The target is an N-acetyltransferase domain-containing protein, possibly a single domain of it. The site spans several strands and the neighbouring loops and helices, and the binder is a nanobody.

Target sequence: MAVEVKDVPGAKRYEARVDGEAEVAGFADYLRTAELIAFLHTEVSPAYEGRGVGSALARASLDEARAAGLRVLPTCPFYAGWIARHPEYQDLLYQSRSKVSD

Starting nanobody: EVQLVESGGGLVQPGRSLTLSCAASGFISINSVMGWYRQAPGKQRELVAAIRYTLTDYADSVKGRFTISRDNAKNSIYLQMNSLRPEDTALYYCAAFEYTPVGVSYWGQGTQVTVSS

The predicted pose of the binder on its target:
């Protein structure tokens, strides 16, 4: 039971499929620039809930962002929450101004 | 609370142009991503165009025909839609995506664009 994730640049989203099926089980929309990727909106089809589709989307897209040297803006609540629970990806977050400074 | 209000939709013939507008009531950070989505009956909602500052990107299906722009002083974005085709028929939504630790999105109610003879 495999979830495969692919970048679909023409649609500006990552797409997930289960077991090689043609149906898109979930997607994550983005705005990508040379320096960062903003994850905007994520959906998992109700038929595929509980199958790890959302986590597969997050892991694959964030691994690719790291490999590409991109910082991540998780404006999507799913990505924000997922990254908060996965410390190994928190170094990717786009640095905003801190409320605590020198 | 932020409300997004779209306007400018309508019925037009193929090959014509429309300009959609979206005004936000309330504060939206200049660092936010704003964009246009569309949804045709029986289809998934799809991203059409997105903008952050002056950086823009478009779905391939509209690239070269549609132009997104943003006026931060008016708290608004626009979508210039040229060379309209029947497959552009959809409900068009304005969206704004704020960078916060928990992620915040705002969606408009949509404006209908119908391309038919």
């Amino acid at each position: 039971m495999a979830v495969e994730v692919k970048d679909v640049p023409g649609a500006k989203r990552y797409e997930a499929r289960v077991d090689g099926e043609a149906e898109v089980a979930g997607f994550a929309d983005y705005l990508r620039t040379a320096e960062l990727i903003a994850f905007l909106h994520t959906e998992v089809s109700p038929a595929y809930e509980g199958r790890g589709v959302g986590s597969a989307l997050a892991r694959a897209s964030l691994d690719e962002a790291r490999a590409a040297g991109l910082r991540v803006l998780p404006t999507c609540p799913f990505y924000a929450g997922w990254i908060a629970r996965h410390p190994e990806y928190q170094d990717l977050l786009y640095q905003s101004r801190s409320k605590v400074s020198d | 609370e932020v409300q997004l209000v779209e306007s400018g939709g309508g019925l037009v013939q193929p090959g014509r142009s429309l300009t959609l507008s979206c005004a936000a009531s309330g504060f939206i950070s200049i660092n936010s991503v704003m964009g246009w989505y569309r949804q045709a009956p029986g289809k998934q909602r799809e991203l059409v165009a997105a903008i952050r500052y002056t950086l823009t990107d478009y779905a391939d299906s509209v690239k070269g025909r549609f132009t997104i722009s943003r006026d931060n002083a008016k708290n608004s974005i626009y979508l210039q839609m040229n060379s309209l085709r029947p497959e552009d028929t959809a409900l068009y939504y304005c969206a704004a995506f704020e960078y916060t630790p928990v992620g915040v999105s705002y969606w408009g109610q949509g404006t209908q664009v119908t391309v038919s003879s």

Numbering is sequential along each chain and follows no antibody scheme. Residues belong to the binder unless marked as the target's. Every structure, gain, loss and tie described here is computed rather than measured.

Trial 1 applies R52S/F97L to the starting design. Arg52 in CDR2 grazes target Leu31, Leu36, Leu73 and Tyr94, while Phe97 in CDR3 rests on target Leu40 and Thr75. Predicted binding is much weaker, and no reliable pose emerges. The smaller side chains may leave this largely hydrophobic surface poorly covered.

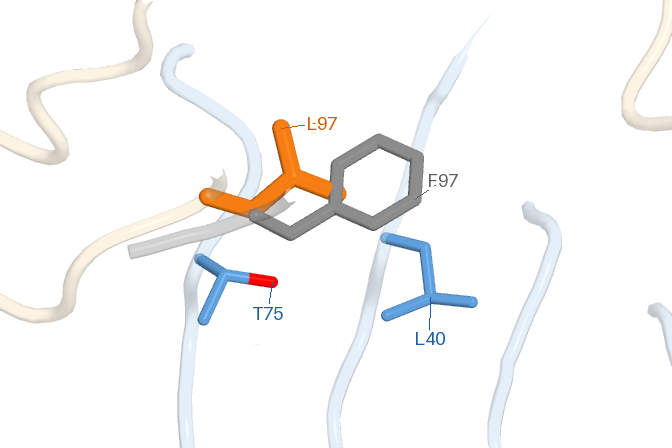
F97L beside target Leu40 and Thr75, with the old side chain gray, the new one orange and target residues blue. Here and below, any dashes link polar atoms that lie close in one sampled model; the text goes by what most predictions agree on, which may be fewer bonds.

Trial 2, again from the start, is R52E/Y58L/Y99T. Besides Arg52, it replaces Tyr58, which skims target Lys12, and Tyr99, which lies against target Leu73 and Pro74 and hydrogen-bonds to the target's Tyr94 backbone. Computed binding drops sharply, leaving the placement uncertain. A carboxylate near leucines or the loss of aromatic packing could be responsible.

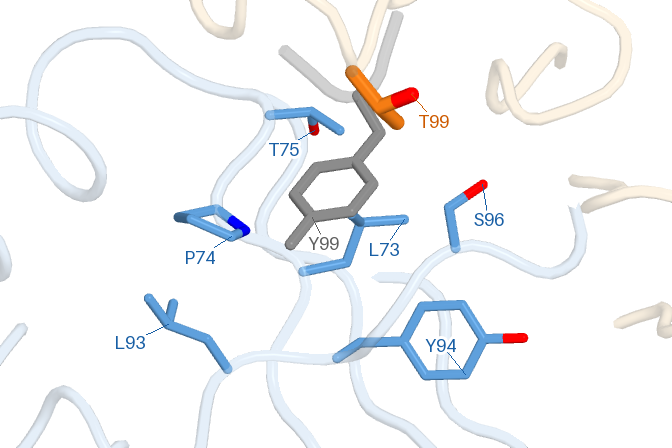
Y99T with target Leu73, Pro74 and Tyr94.

Trial 3 makes E98N/V102F in CDR3, where Glu98 brushes target Thr75 and Val102 brushes target Pro77 and Ala80. Predicted binding is about the same, so the starting design stays. Both new side chains remain peripheral, which may explain the tie, although Val104 loses its backbone hydrogen bond to target Thr75.

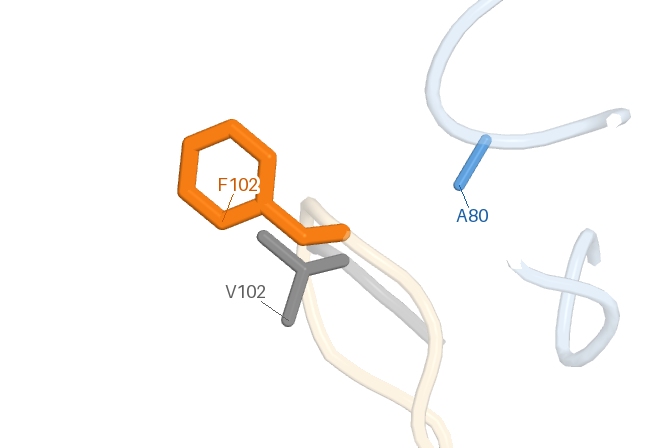
V102F with target Ala80.

Trial 4 introduces L55V/Y99W. Leu55 in CDR2 sits against target Thr33, and Tyr99 against target Leu73 and Pro74. The modelled interface improves, making this the best design so far. Trp99 covers target Leu36, Ala38 and Leu73, while Val55 hardly reaches target Thr33. Broader hydrophobic coverage may outweigh the lost hydrogen bonds to target Tyr94 and Thr75, though neither substitution is tested alone.

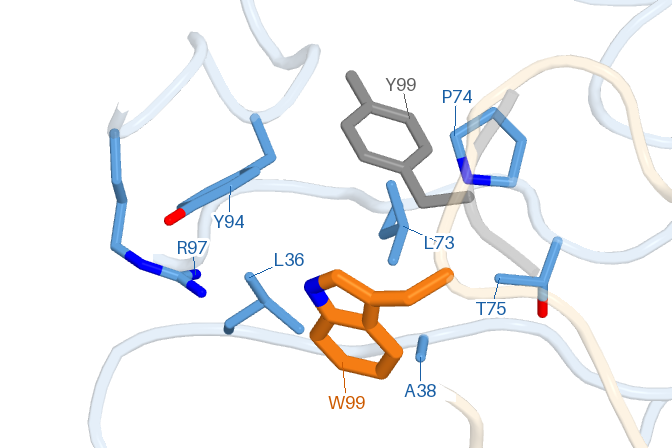
Y99W with target Leu36, Ala38, Leu73, Pro74 and Tyr94.

Trial 5 adds D57W/T100I. Asp57 in CDR2 forms a salt bridge with target Lys12, and Thr100 lightly touches target Leu73, Pro74 and Thr75. Computed binding goes down steeply. The pose shifts, with Trp57 against target Lys12, Asp29 and Leu40, and framework Tyr37 loses its hydrogen bond to target Asp29. Trading a charge pair for a bulky ring plausibly displaces the binder.

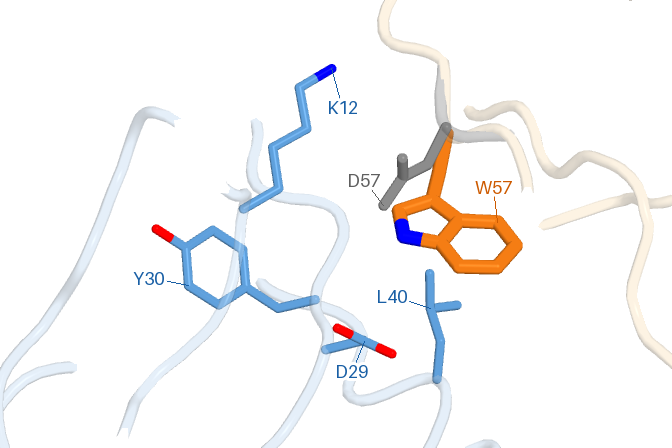
D57W with target Lys12, Asp29 and Leu40, the old binder laid onto the new pose.

Trial 6 tests A59Y/E98L/P101N. Ala59 and Glu98 graze target Gly10 and Thr75 respectively, and Pro101 leans on target Pro74. The modelled interface holds level, and the substitutions are not kept. Tyr59 meets target Gly10 and Ala11, and Asp60 gains a salt bridge to target Lys12, but Asn101 has no lasting contact. Gains and losses may cancel.

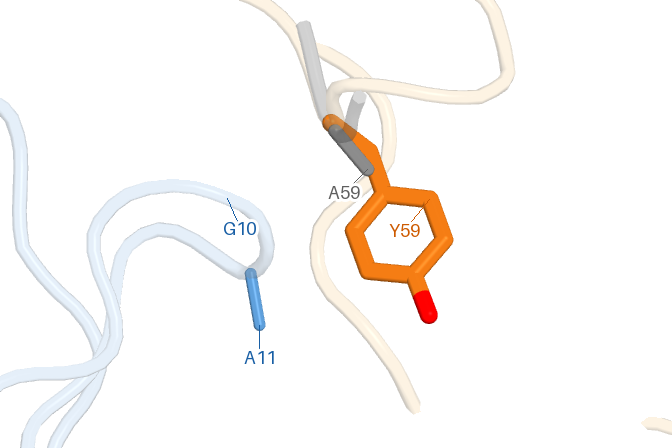
A59Y with target Gly10 and Ala11.

Trial 7 makes E98M/G103Q. Glu98 brushes target Thr75, while Gly103 skims the target from Pro74 to Pro77. Predicted binding is stronger, and both substitutions carry forward. Gln103 settles against target Thr75, Met98 stays peripheral, and Leu47 gains contact with target Asp29. A side chain at 103 may fill space that glycine leaves empty, but its contribution is not isolated.

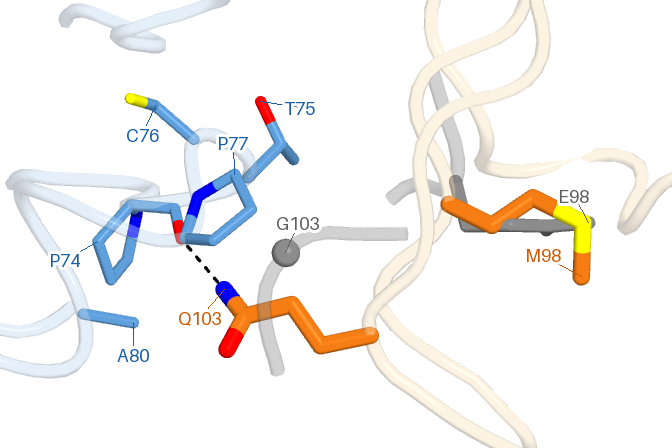
G103Q and E98M with target Pro74, Thr75, Cys76, Pro77 and Ala80.

Trial 8 is R52K/Y58H/S105D. Arg52 now rests on target Leu73, Tyr58 skims target Lys12, and Ser105 grazes target Leu40, Thr75 and Pro77. The modelled interface deteriorates badly, with no dependable pose. Keeping a positive charge at 52 is apparently not enough to sustain this combination.

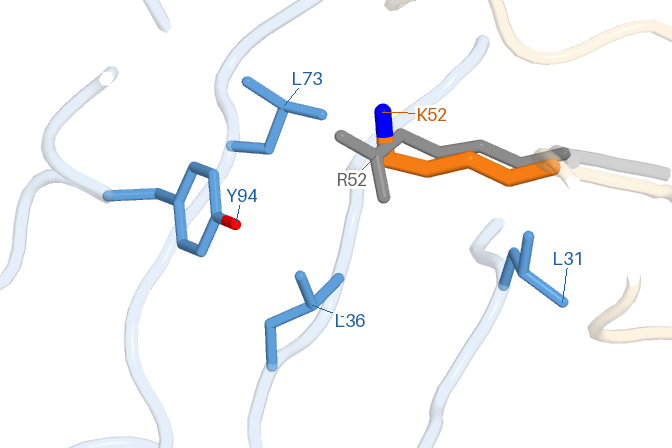
R52K with target Leu31, Leu36, Leu73 and Tyr94.

Trial 9 applies R52F/V55L/W99Y, which includes two reversions. Arg52 and Trp99 both contact target Leu73, and Val55 contacts target Thr33. Computed binding goes up, and this becomes the best design so far. Phe52 nestles among target Leu36, Leu73 and Tyr94, Tyr99 lies along target Leu73 to Thr75, and framework Arg45 regains a salt bridge with target Glu43. An uncharged ring probably suits the hydrophobic patch at 52, perhaps making tryptophan at 99 unnecessary.

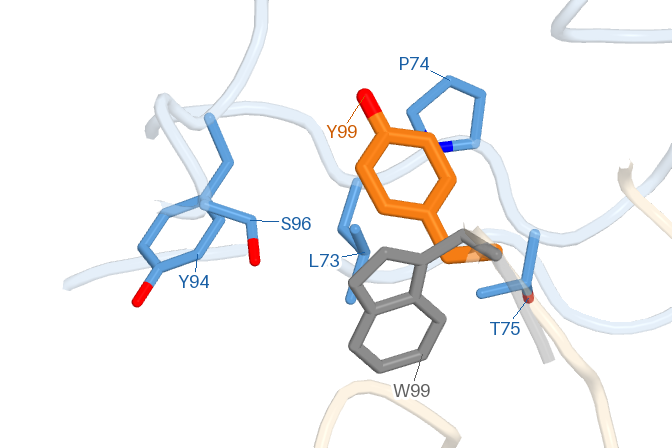
W99Y with target Leu73, Pro74, Thr75 and Tyr94.

Trial 10 tests V33M/F52M/D57Y. Val33 in CDR1 touches target Leu40, Phe52 occupies its patch, and Asp57 pairs with target Lys12 and hydrogen-bonds to the target's Arg32 backbone. Predicted binding is far weaker. In a different pose, Met52 meets target Leu31, Leu36 and Ala38, and Tyr57 hydrogen-bonds to target Asp29. As in trial 5, a ring at 57 accompanies a displaced binder, suggesting that aspartate helps set the orientation.

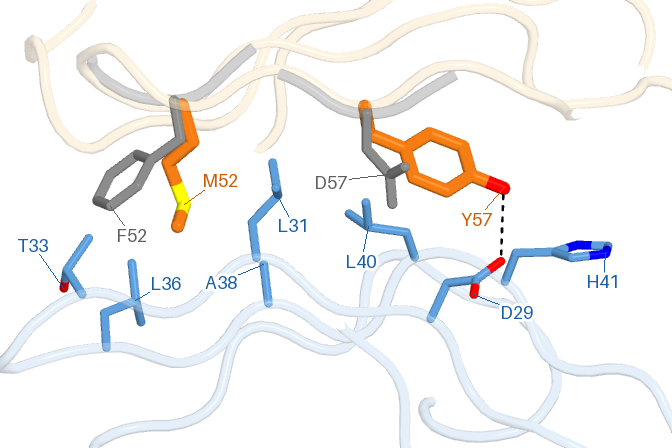
D57Y and F52M with target Asp29, Leu31, Leu36, Ala38 and Leu40, the old binder laid onto the new pose.

Trial 11 introduces F52K/A59Q/F97V. Phe52 covers target Leu36, Leu73 and Tyr94, Ala59 grazes target Gly10 and Lys12, and Phe97 covers target Leu40 and Thr75. Computed binding falls a long way, and the binder cannot be placed with confidence. Removing both rings and putting a charge beside leucines probably undermines the packing.

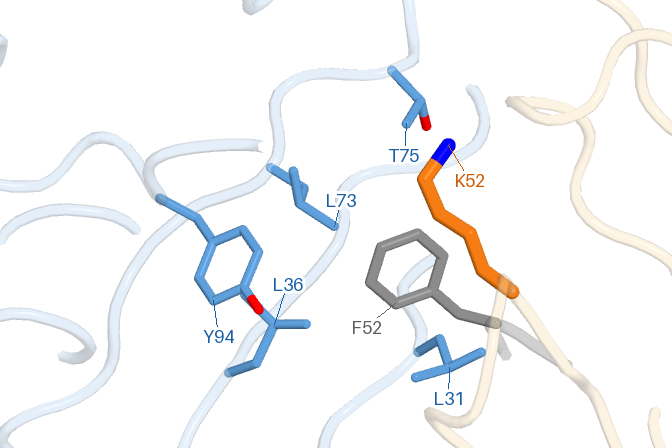
F52K with target Leu31, Leu36, Leu73 and Tyr94.

Trial 12 makes F52V/Y58L, replacing the same Phe52 ring and the tyrosine that skims target Lys12. The modelled interface deteriorates markedly. Val52 reaches only target Leu31. Leu58 gains a backbone hydrogen bond with target Lys12, but the bonds from Tyr37 to target Asp29 and Asp60 to target Gly10 disappear. Valine may be too short to span the patch.

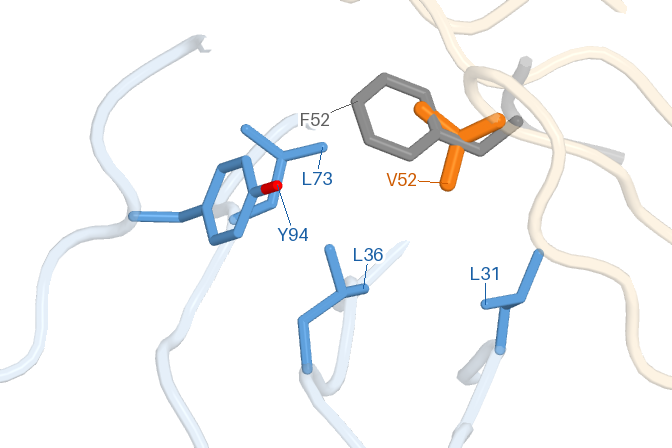
F52V with target Leu31, Leu36, Leu73 and Tyr94.

Trial 13 is I51L/F52A/Q103I. Ile51 brushes target Leu31, Phe52 fills its patch, and Gln103 lies against target Thr75, Pro77 and Ala80. Predicted binding is much weaker. Leu51 and Ala52 only graze target Leu31, and both Ile103 and Tyr99 lose their packing against target Thr75. The vacated patch is a likely contributor.

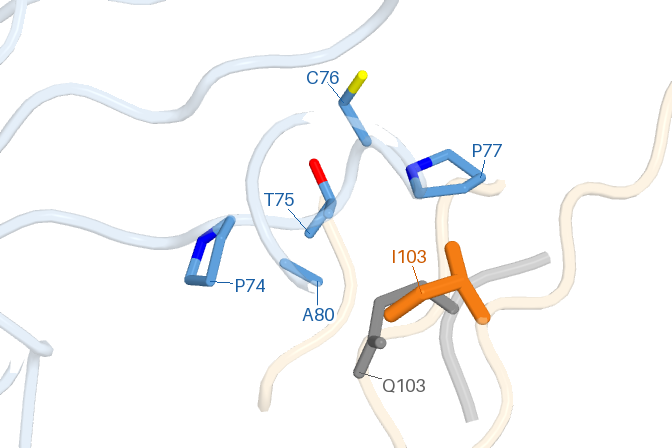
Q103I with target Thr75, Pro77 and Ala80.

Trial 14 applies Y53I/Y99M/Q103S. Tyr53 lightly touches target Tyr94, Tyr99 lines target Leu73 to Thr75, and Gln103 spans target Thr75, Pro77 and Ala80. Computed binding goes down. Ile53 has no stable contact, Met99 keeps tyrosine's partners, and Ser103 meets target Pro77 and hydrogen-bonds to the target's Pro74 backbone. That bond may not repay the reduced packing.

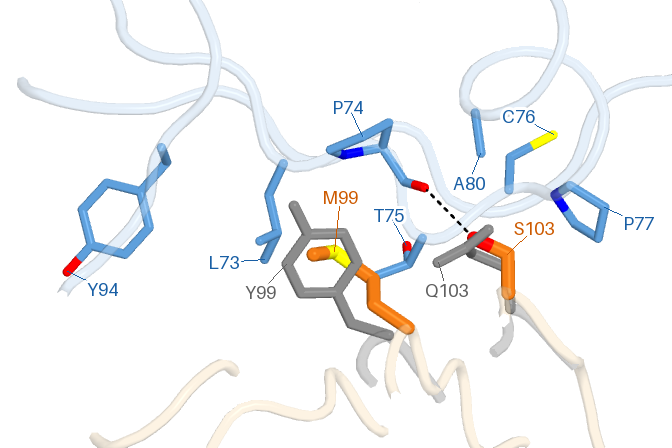
Q103S and Y99M with target Leu73, Pro74, Thr75, Pro77 and Ala80.

Trial 15 tests Y53R/Y99N, replacing the tyrosines near target Tyr94 and along target Leu73 to Thr75. Predicted binding is essentially unchanged, and neither substitution is kept. Arg53 hydrogen-bonds to target Tyr94, while Asn99 retains only target Thr75. The new bond may offset the smaller footprint.

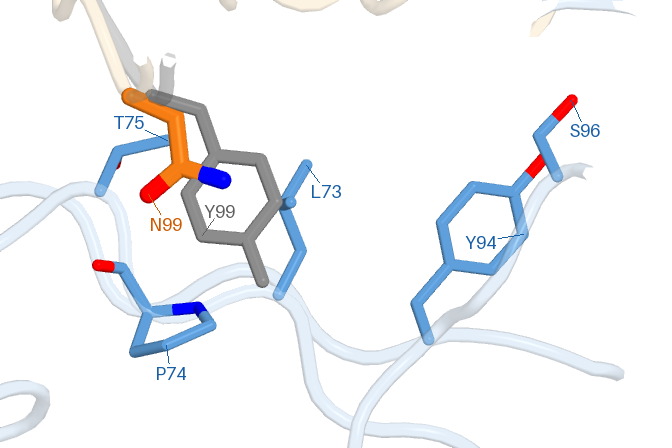
Y99N with target Leu73, Pro74, Thr75 and Tyr94.

Trial 16 makes N31Q/A59E. Asn31 in CDR1 hydrogen-bonds to target Ser96, and Ala59 grazes target Gly10 and Lys12. Computed binding holds steady, so the best design so far stands. Gln31 preserves the bond and Glu59 stays peripheral, which probably explains the tie.

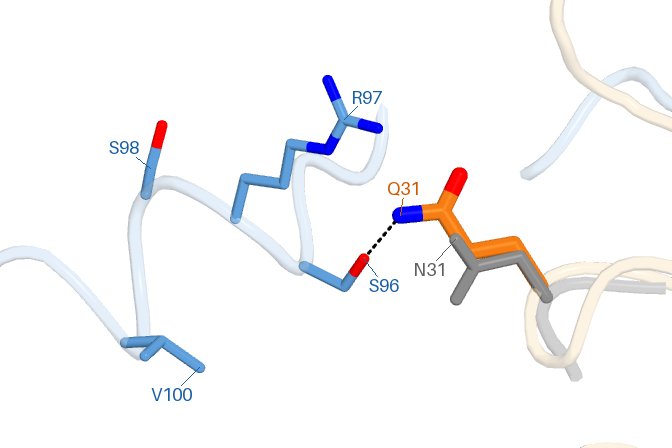
N31Q with target Ser96, Arg97 and Ser98.

The best design overall comes from trial 9. It differs from the start by R52F/E98M/G103Q, and its predicted binding is far stronger.

Final nanobody: EVQLVESGGGLVQPGRSLTLSCAASGFISINSVMGWYRQAPGKQRELVAAIFYTLTDYADSVKGRFTISRDNAKNSIYLQMNSLRPEDTALYYCAAFMYTPVQVSYWGQGTQVTVSS

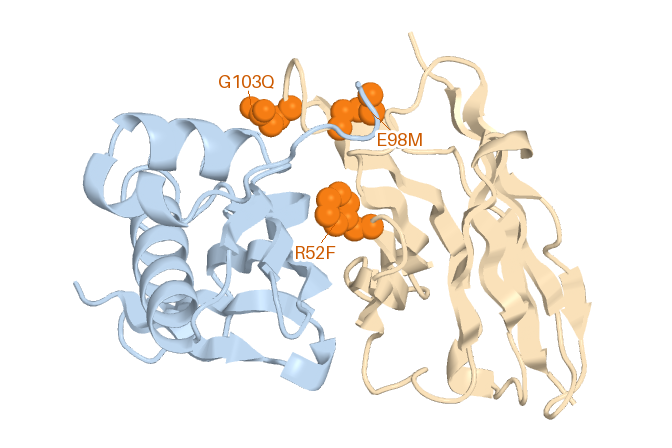
The final complex, with the target pale blue, the binder pale orange and side chains that differ from the start as orange spheres.

The predictions favor phenylalanine at 52 against target Leu36, Leu73 and Tyr94, retention of Phe97 over target Leu40 and Thr75, and glutamine at 103 reaching target Thr75, Pro77 and Ala80. Position 99 is more permissive: tyrosine and tryptophan both serve, and asparagine is tolerated alongside Arg53. Polar contacts surround this packing, with Asp57 paired to target Lys12 and framework Tyr37, Gln44, Arg45 and Asp60 engaging target Asp29, Arg13, Glu43 and Gly10 respectively. Peripheral positions 59, 98 and 102 appear to accept varied side chains.

The predictions disfavor replacing Phe52 with small or flexible residues, shrinking Phe97, or putting a bulky ring at 57. Because every trial combines substitutions, these preferences are inferences from recurring patterns.